Target, a cyclic nucleotide-binding domain-containing protein from Nocardioides: MSRTRIDTLRRLAPFSGCSDKELRRLDSLLDQAEVPAGKQLTAVGQHGTQAFVIVEGAAEARIGERHLASFGPGDVIGEMALLDRRASRVATVVTTAPTTVLVMDPRSFESVMAQFPSVARHIATVLAQRLRLADTAPASELAG

Starting design, a 65-residue minibinder: MSDFEIKQLFERVVMLIGYGKGDREAYERLKRRLEEAPPDGIFRSLRRALLRVLDIQLDYIDRNQ

Structure prediction before any mutation:
């Protein structure tokens, strides 16, 4: 694995606590996809089977026409459906630029969470952000 | 338990996990409190998600003893 690839992963918030050895292992567990602007990564009300980490590009969460949040490199999308398999998506997330994502299905997500405790701890901090907004508005419950 | 108390519990769980300062006993204590929280309502998915993250942390601790 090239040094550039390791540095790219390290700069993404979910992986910033990983050692070089952990980053090489982590990279072997993740798929990567290139998606155009306007691609729907999640749809409100659907049962999702994937979570995403943005490597480069941008996305936004919305309910109908209302904007809820903007996402960029390092942001995690869709983790709630993998953490709670009974959950449906709470927002629609659409790319707003050509976007590179790391993709996890339930099996790869389970492996990442089990093998990399610093990643799992980062996911907890993402949940904290969702919790702090949930009391004031249902629309503050964001995809991933 | 009131919605306010549930939210305070969840914030404590997130803080402990997120900063990585918990040991086995601390994680088990918070897990028991989460299990006692109402399993239904507006926080049901977040409760289940936090329980899963706690189990992952506990499993990691057990494997590295």
């Amino acid at each position: 694995m090239s040094r550039t690839r390791i540095d790219t992963l390290r700069r993404l918030a979910p992986f910033s606590g990983c050692s070089d050895k952990e980053l090489r292992r982590l990279d072997s567990l993740l798929d990567q996809a290139e998606v155009p602007a306007g691609k729907q990564l999640t749809a409100v009300g659907q049962h999702g089977t994937q979570a995403f980490v943005i490597v480069e590009g941008a996305a936004e969460a919305r309910i109908g026409e209302r904007h809820l949040a903007s996402f960029g490199p390092g942001d995690v999308i869709g983790e709630m459906a993998l953490l709670d398999r009974r959950a449906s998506r709470v927002a629609t997330v659409v790319t707003t630029a050509p976007t590179t994502v790391l993709v996890m299905d339930p099996r790869s997500f389970e492996s990442v969470m089990a093998q990399f405790p610093s990643v799992a701890r980062h996911i907890a901090t993402v949940l904290a952000q969702r919790l702090r907004l949930a009391d004031t508005a249902p629309a503050s419950e964001l995809a991933g | 338990m009131s919605d306010f108390e549930i939210k305070q519990l969840f914030e404590r769980v997130v803080m402990l996990i997120g900063y990585g300062k918990g040991d086995r006993e601390a994680y088990e204590r918070l897990k028991r409190r989460l299990e006692e929280a109402p399993p239904d309502g507006i926080f049901r998915s977040l409760r289940r998600a936090l329980l899963r993250v706690l189990d992952i942390q506990l499993d990691y601790i057990d494997r590295n003893q």

The structures described here are modelled, and whether a swap helps, hurts or leaves binding alone is likewise a computed judgement, not a measurement.

## Variant 1: V14I

Val14 sits in the binder's helix 1, where its side chain rests against the target's Ala128. The swap to isoleucine adds one carbon and keeps the residue greasy. Predicted binding is stronger, and V14I becomes the running best. Ile14 still touches Ala128 and now reaches the target's Leu127 as well. The likely reason is size: a slightly larger hydrophobic side chain covers more of a hydrophobic surface.

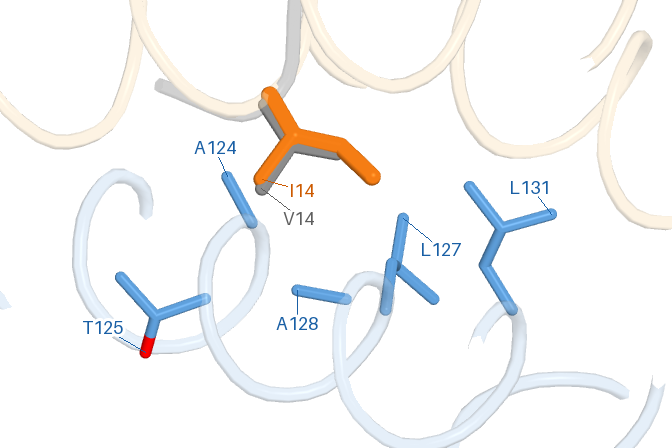
V14I, with the old side chain in gray, the new one in orange and the target's Ala124, Thr125, Leu127, Ala128 and Leu131 in blue. The close-ups each come from a single predicted structure, whose polar contacts are dashed; the discussion ignores those that don't recur across predictions.

## Variant 2: I14E + R63Y

Ile14 now lies against the target's Leu127 and Ala128. Arg63, in helix 3, uses its side chain to hydrogen-bond to the backbone of the target's Ala114. This variant makes position 14 acidic and position 63 aromatic. Predicted affinity falls a long way, and the running best stays V14I.

Glu14 does find partners: it hydrogen-bonds to the target's Gln129 and forms a salt bridge with Arg132. But both of Ile14's hydrophobic contacts are gone, and Tyr63 has no lasting contact with the target. A charged group probably suits this greasy patch poorly, though the pair doesn't show how much of the loss belongs to each swap.

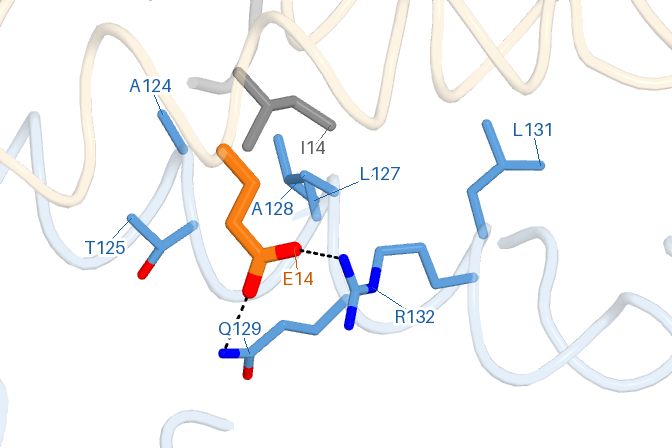
I14E, shown with the target's Ala124, Thr125, Leu127, Ala128, Gln129, Leu131 and Arg132.

## Variant 3: K7A + L50E

Lys7, in helix 1, lies along the target's Leu131 and forms a salt bridge with Asp135. Leu50, in helix 3, rests on the target's Leu127. Here the first is cut back to alanine and the second becomes glutamate. Predicted binding is weaker, so the running best is unchanged.

Ala7 keeps only a hydrogen bond from its own backbone to the target's Arg132, and Glu50 makes no steady contact. The whole pose shifts too: the binder's Phe10 and Glu11 both leave the target's Leu131. Losing a charge pair and a hydrophobic contact together is a plausible cause, but the two swaps can't be separated.

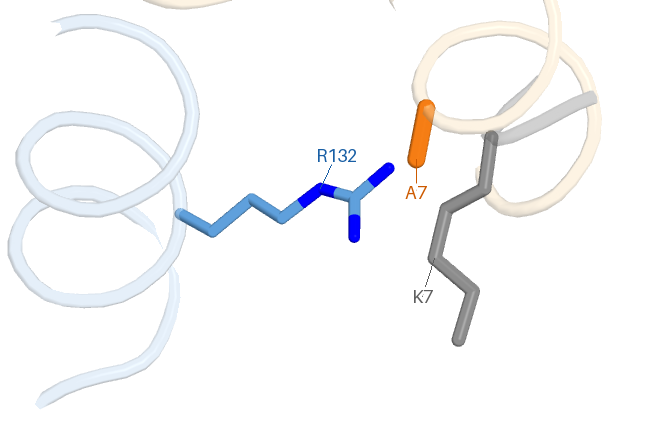
K7A, with the old binder laid onto the new pose and the target's Arg132 drawn.

## Variant 4: K7E + F10N

Lys7 has the same role as before, pairing with the target's Asp135. Phe10, one helical turn further along, packs against the target's Leu131. This variant reverses the charge at 7 and puts a polar asparagine at 10. Predicted affinity drops sharply, and V14I remains the running best.

Glu7 has no steady contact. Asn10 hydrogen-bonds through its side chain to the backbone of the target's Ala128 and leans on Arg132, but no longer touches Leu131. Ile14 loses both of its target contacts. A negative charge at 7 presumably can't replace lysine beside an aspartate, although F10N may account for part of the damage.

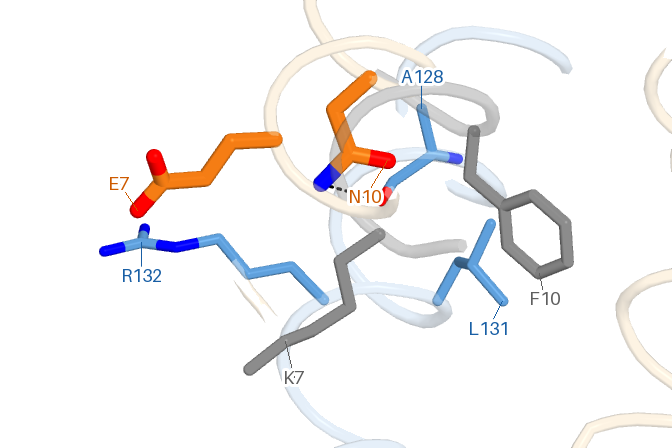
K7E and F10N, with the old binder laid onto the new pose and the target's Ala128, Leu131 and Arg132 drawn.

## Variant 5: F10L + I42E

Phe10 again covers the target's Leu131. Ile42 lies in a loop and has no steady contact with the target. The variant trades the aromatic ring for leucine and the loop isoleucine for glutamate. Predicted binding is stronger, and this becomes the running best, carrying V14I, F10L and I42E.

Leu10 holds the same contact with Leu131, Glu42 now lies against the target's Ala139, and the binder's Tyr19 picks up Thr125. Leucine evidently can do phenylalanine's job at Leu131 in the model, but these modest changes don't really explain the gain, nor say which swap brings it.

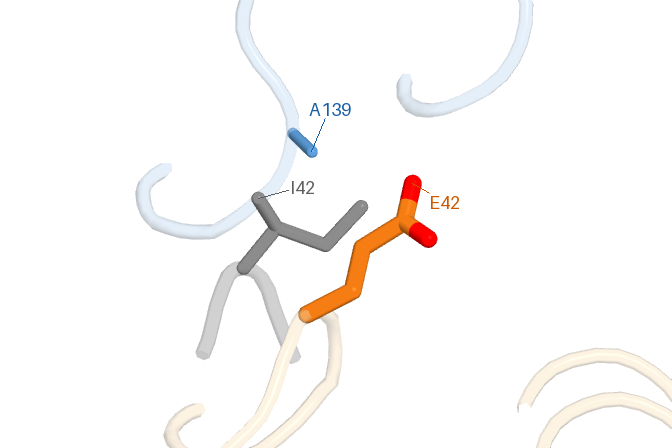
I42E, shown with the target's Ala139.

## Variant 6: G18I + D59R

Gly18, near the end of helix 1, only grazes the target's Arg121, Ala124 and Thr125. Asp59, in helix 3, has no steady contact. One swap adds a bulky hydrophobic side chain, and the other turns a negative charge positive. Predicted affinity rises, and the running best now carries G18I and D59R as well.

Ile18 packs firmly against Ala124 and Thr125, while Arg59 forms a salt bridge with the target's Glu110. Nearby, Ile14 trades Leu127 for Ala124, and Val53 gains Met113. The added bulk at 18 probably contributes by filling space that glycine leaves open; what Arg59 adds is not settled by this pair.

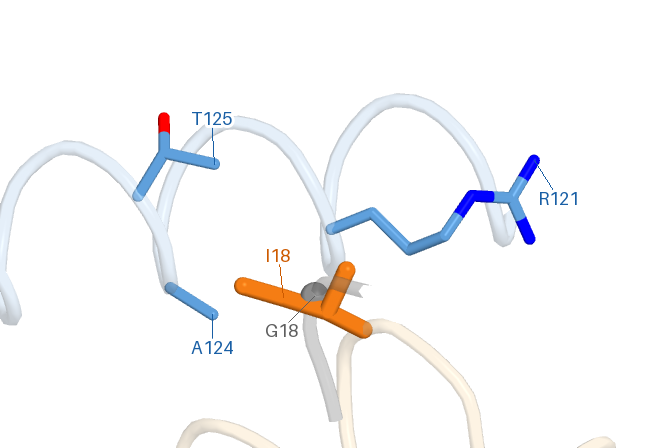
G18I, shown with the target's Arg121, Ala124 and Thr125.

## Variant 7: K7R + R59S

Lys7 still pairs with the target's Asp135 and touches Leu131, and Arg59 holds its salt bridge to Glu110. The variant keeps the positive charge at 7 in another form and removes the one at 59. Predicted binding is about level with the running best, which therefore stays in place.

Arg7 keeps both the salt bridge and the Leu131 contact, and its side chain adds a hydrogen bond to that residue's backbone. Ser59 touches nothing steadily. Position 7 seems to accept either basic residue. The Arg59 salt bridge may be worth little, or its loss may be offset by Arg7.

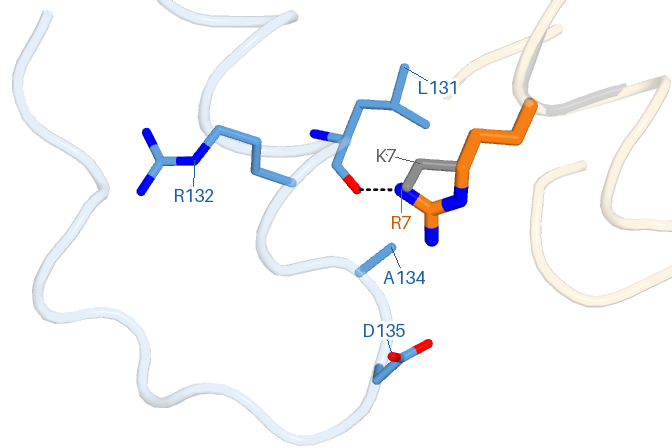
K7R, shown with the target's Leu131, Arg132, Ala134 and Asp135.

## Variant 8: E42D + S45F

In the running best, the loop residue Glu42 just brushes the target's Ala134. Ser45, at the start of the helix 3 contacts, hydrogen-bonds to the target's Asp84. The swaps shorten the acid at 42 and place an aromatic ring at 45. Predicted affinity falls steeply, and the running best holds.

Asp42 makes only a faint contact with Ala139. Phe45 lies on the target's Ala87, and the bond to Asp84 is gone. Phenylalanine's side chain can't hydrogen-bond as serine's does, which may be much of the problem, though E42D comes along with it.

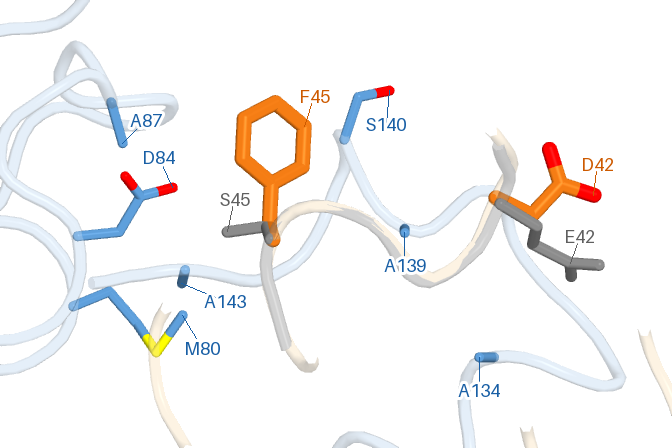
E42D and S45F, shown with the target's Met80, Asp84, Ala87, Ala134, Ala139, Ser140 and Ala143.

## Variant 9: L10K

Leu10 sits on the target's Leu131, with the acidic Asp135 close enough for a longer basic side chain to reach. This single swap puts lysine there. Predicted binding is far weaker, and the running best is kept.

Lys10 does form the salt bridge with Asp135 and still touches Leu131. Around it, though, the binder's Lys7 and Glu11 lose their contacts with Leu131, and Ile14 moves off Ala124. The new charge pair apparently doesn't repay the loss of a purely hydrophobic side chain.

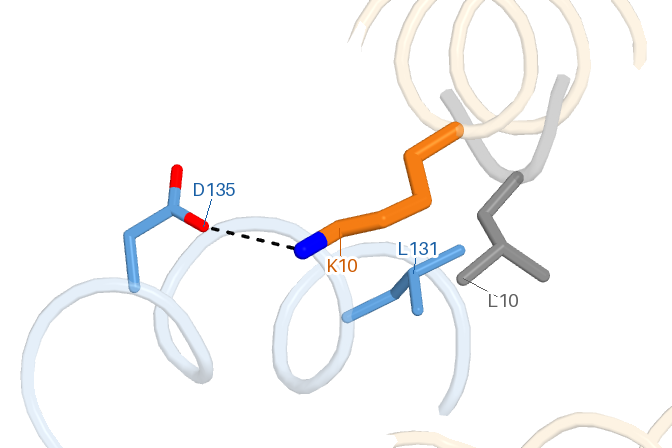
L10K, with the old binder laid onto the new pose and the target's Leu131 and Asp135 drawn.

## Variant 10: I18D + E42W

Ile18 packs against the target's Ala124 and Thr125, and Glu42 brushes Ala134. The variant puts an acid in the first place and a large aromatic in the second. Predicted affinity falls far below that of the running best, which stays.

Asp18 forms a salt bridge with the target's Arg121 but gives up both hydrophobic contacts. Trp42 gains broad contact with Leu131 and Ala134. Since position 42 touches more than before, the loss of greasy contact at 18 is the likelier culprit, but the pair leaves this unproven.

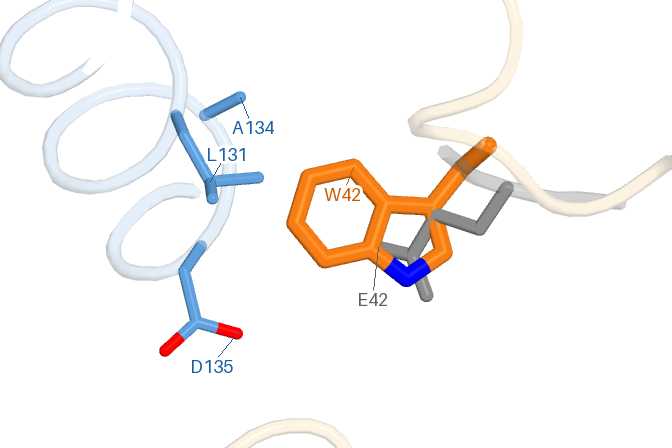
E42W, shown with the target's Leu131, Ala134 and Asp135.

## Variant 11: R48K + A49V

Arg48, in helix 3, forms a salt bridge with the target's Asp84 and lies along Arg86, a like charge. Its neighbor Ala49 fits against the target's Met80, Leu83 and Leu127. Both swaps look conservative: one basic residue for another, and a slightly larger hydrophobic one. Predicted binding is much weaker, and the running best is unchanged.

The model doesn't settle on a trustworthy placement for this variant, so there are no new contacts to interpret, and the cause stays open.

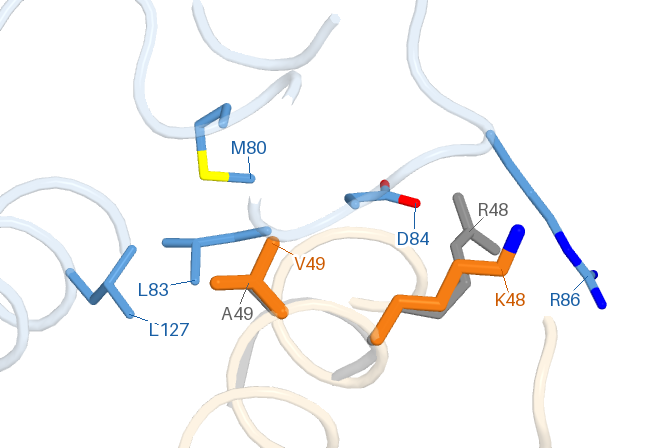
R48K and A49V, with the variant laid onto the earlier design's pose and the target's Met80, Leu83, Asp84, Arg86 and Leu127 drawn.

## Variant 12: R48F + R52L

Arg48 pairs with the target's Asp84. One turn along, Arg52 pairs with Glu110 while its side chain also covers Leu83. Both arginines give way to hydrophobic residues. Predicted affinity falls heavily, and the running best remains.

Phe48 still touches Asp84 and Leu52 still touches Leu83, but both salt bridges are gone. The binder's Gln57 also loses its hydrogen bond to the backbone of Met113. Uncharged side chains can't answer the target's two acids, which probably matters here.

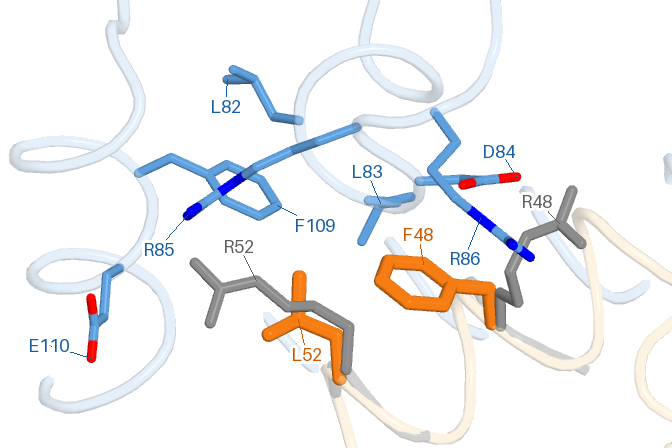
R48F and R52L, shown with the target's Leu82, Leu83, Asp84, Arg85, Arg86, Phe109 and Glu110.

## Variant 13: I17Y + S45G

Ile17, in helix 1, packs on the target's Ala124, and Ser45 hydrogen-bonds to Asp84. The first becomes a larger aromatic, and the second loses its side chain. Predicted binding is far weaker, so the running best stands.

Tyr17 touches Ala120 as well as Ala124, and Ile14 regains Leu127. Gly45 merely skims Met80 and Asp84. The missing serine hydroxyl is one plausible cost; the extra contacts at 17 clearly don't make up the difference.

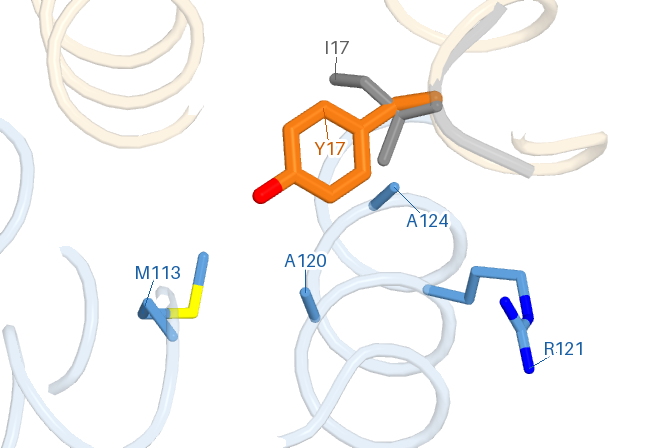
I17Y, shown with the target's Met113, Ala120, Arg121 and Ala124.

## Variant 14: R52D

Arg52 bridges to the target's Glu110 and covers Leu83. This swap, made alone, reverses its charge. Predicted affinity collapses relative to the running best, which is retained.

No reliable placement emerges, so the new contacts can't be read. An aspartate facing Glu110 would set like charges against each other, a likely reason for the loss.

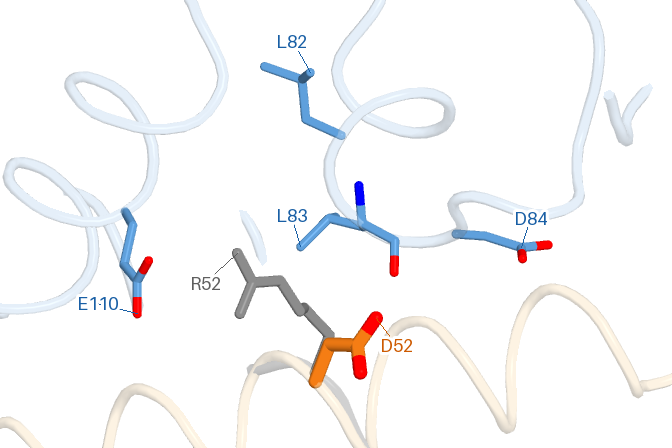
R52D, with the variant laid onto the earlier design's pose and the target's Leu82, Leu83, Asp84 and Glu110 drawn.

## Variant 15: I17W + R52L

Ile17 has its single contact with the target's Ala124, and Arg52 its salt bridge to Glu110. The variant puts the largest aromatic at 17 and an uncharged leucine at 52. Predicted binding is much weaker, and the running best stays.

Trp17 spreads over Met113, Ala120, Ile123, Ala124 and Leu127. Leu52 keeps Leu83 but not the salt bridge. Meanwhile the binder's Leu46, Ala49 and Leu50 each lose a contact. Tryptophan's bulk may be disturbing helix 3, but the lost charge at 52 could equally be to blame.

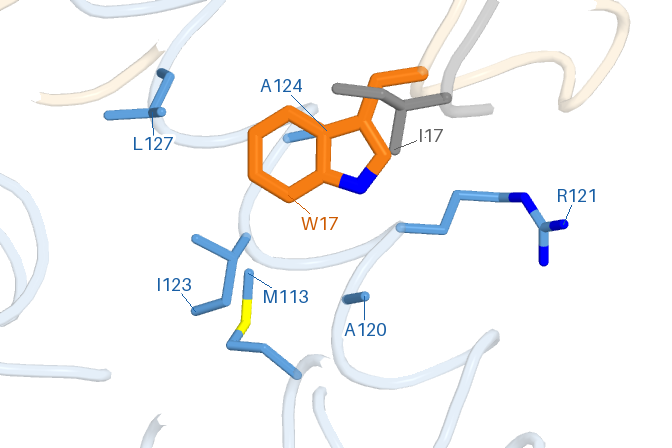
I17W, shown with the target's Met113, Ala120, Arg121, Ile123, Ala124 and Leu127.

## Variant 16: A49V + Y60E

Ala49 nestles against the target's Met80, Leu83 and Leu127. Tyr60, toward the end of helix 3, lies on Ala114 and Gln115. The swaps enlarge the first and make the second acidic. Predicted affinity falls by a wide margin, leaving the running best as it is.

Val49 keeps all its contacts and adds Asp84, while Glu60 retains only Ala114. Several neighbors even gain contacts, so contact alone doesn't explain the drop. Replacing an aromatic ring with a charge is one possible cause.

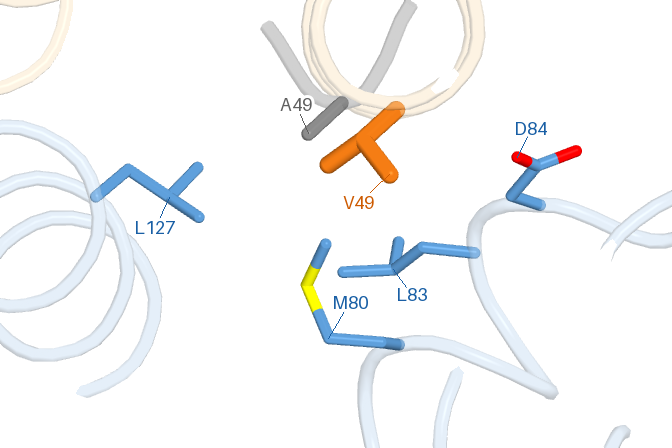
A49V, shown with the target's Met80, Leu83, Asp84 and Leu127.

## Variant 17: L10T

Leu10 covers the target's Leu131. Threonine, tried here alone, is smaller and carries a hydroxyl. Predicted binding is far weaker, and the running best is kept.

The modelled complex is too uncertain to show what Thr10 touches. Its smaller, more polar side chain would be expected to cover Leu131 less well.

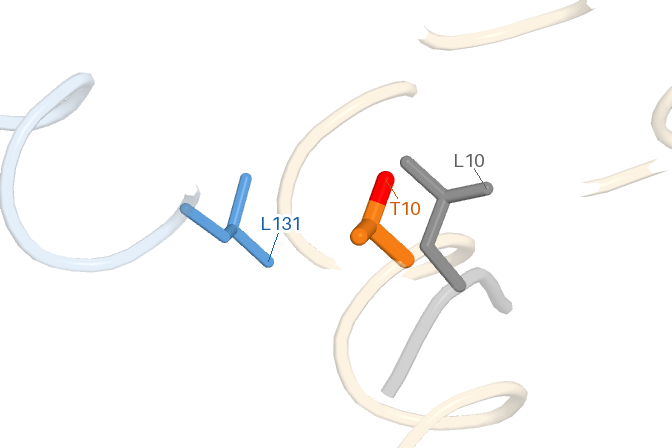
L10T, shown with the target's Leu131.

## Variant 18: S45R + R52Y

Ser45 hydrogen-bonds to the target's Asp84, and Arg52 pairs with Glu110 over Leu83. The variant adds a positive charge at 45 and replaces the one at 52 with an aromatic. Predicted binding is weaker, and the running best stays.

Arg45 forms a salt bridge with Asp84 and touches Met80 and Ala87. Tyr52 keeps Leu83 and adds Phe109 but gives up the Glu110 salt bridge. That lost charge pair may outweigh the gains, though the swaps aren't tested apart.

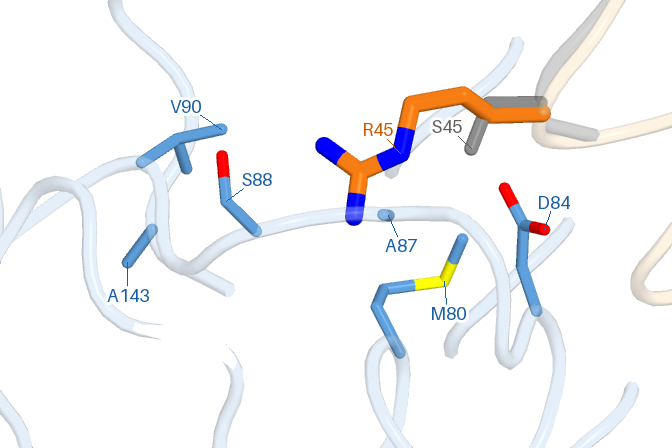
S45R, shown with the target's Met80, Asp84, Ala87, Ser88, Val90 and Ala143.

## The overall best

The best design is the variant from G18I + D59R, which differs from the start by F10L, V14I, G18I, I42E and D59R. Its predicted binding is far stronger than the starting design's, and its modelled interface is confident.

Overall best design: MSDFEIKQLLERVIMLIIYGKGDREAYERLKRRLEEAPPDGEFRSLRRALLRVLDIQLRYIDRNQ

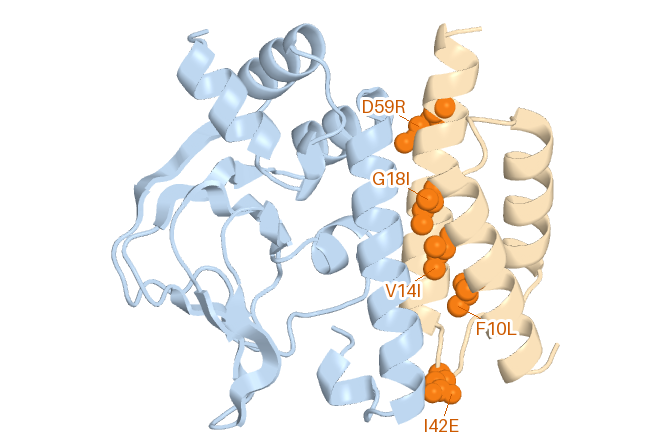
The whole final complex, with the target in pale blue, the binder in pale orange and the side chains that differ from the start as orange spheres.

## What this target wants from a binder

The predictions favor a greasy helix 1 laid against the target's Ala124, Thr125, Ala128 and Leu131. Position 10 has the clearest evidence: leucine serves well, while lysine and threonine, each tried alone, cost a great deal. At 14, isoleucine beats valine in a clean comparison. Isoleucine also looks right at 17 and 18. The polar or larger replacements there all do worse, but always alongside another swap.

Around this patch, the target's acids call for partners. Position 7 favors a basic residue facing Asp135, with lysine and arginine looking interchangeable. Position 52 favors arginine facing Glu110: aspartate alone is very costly, and leucine and tyrosine fare badly in pairs. Arginine at 48 and serine at 45, both meeting Asp84, also appear worth keeping, though neither is tested alone. Arg59 looks optional.

In helix 3, small Ala49, greasy Leu50 and aromatic Tyr60 are best left as they are, on evidence that again comes only from paired swaps. Position 42 remains unclear.

What to avoid is charge in the greasy patch, even when it finds a salt bridge, and acids facing the target's acids. Extra contact is no guarantee either: Trp17 touches more of the target than Ile17, yet its variant is predicted to bind far less well.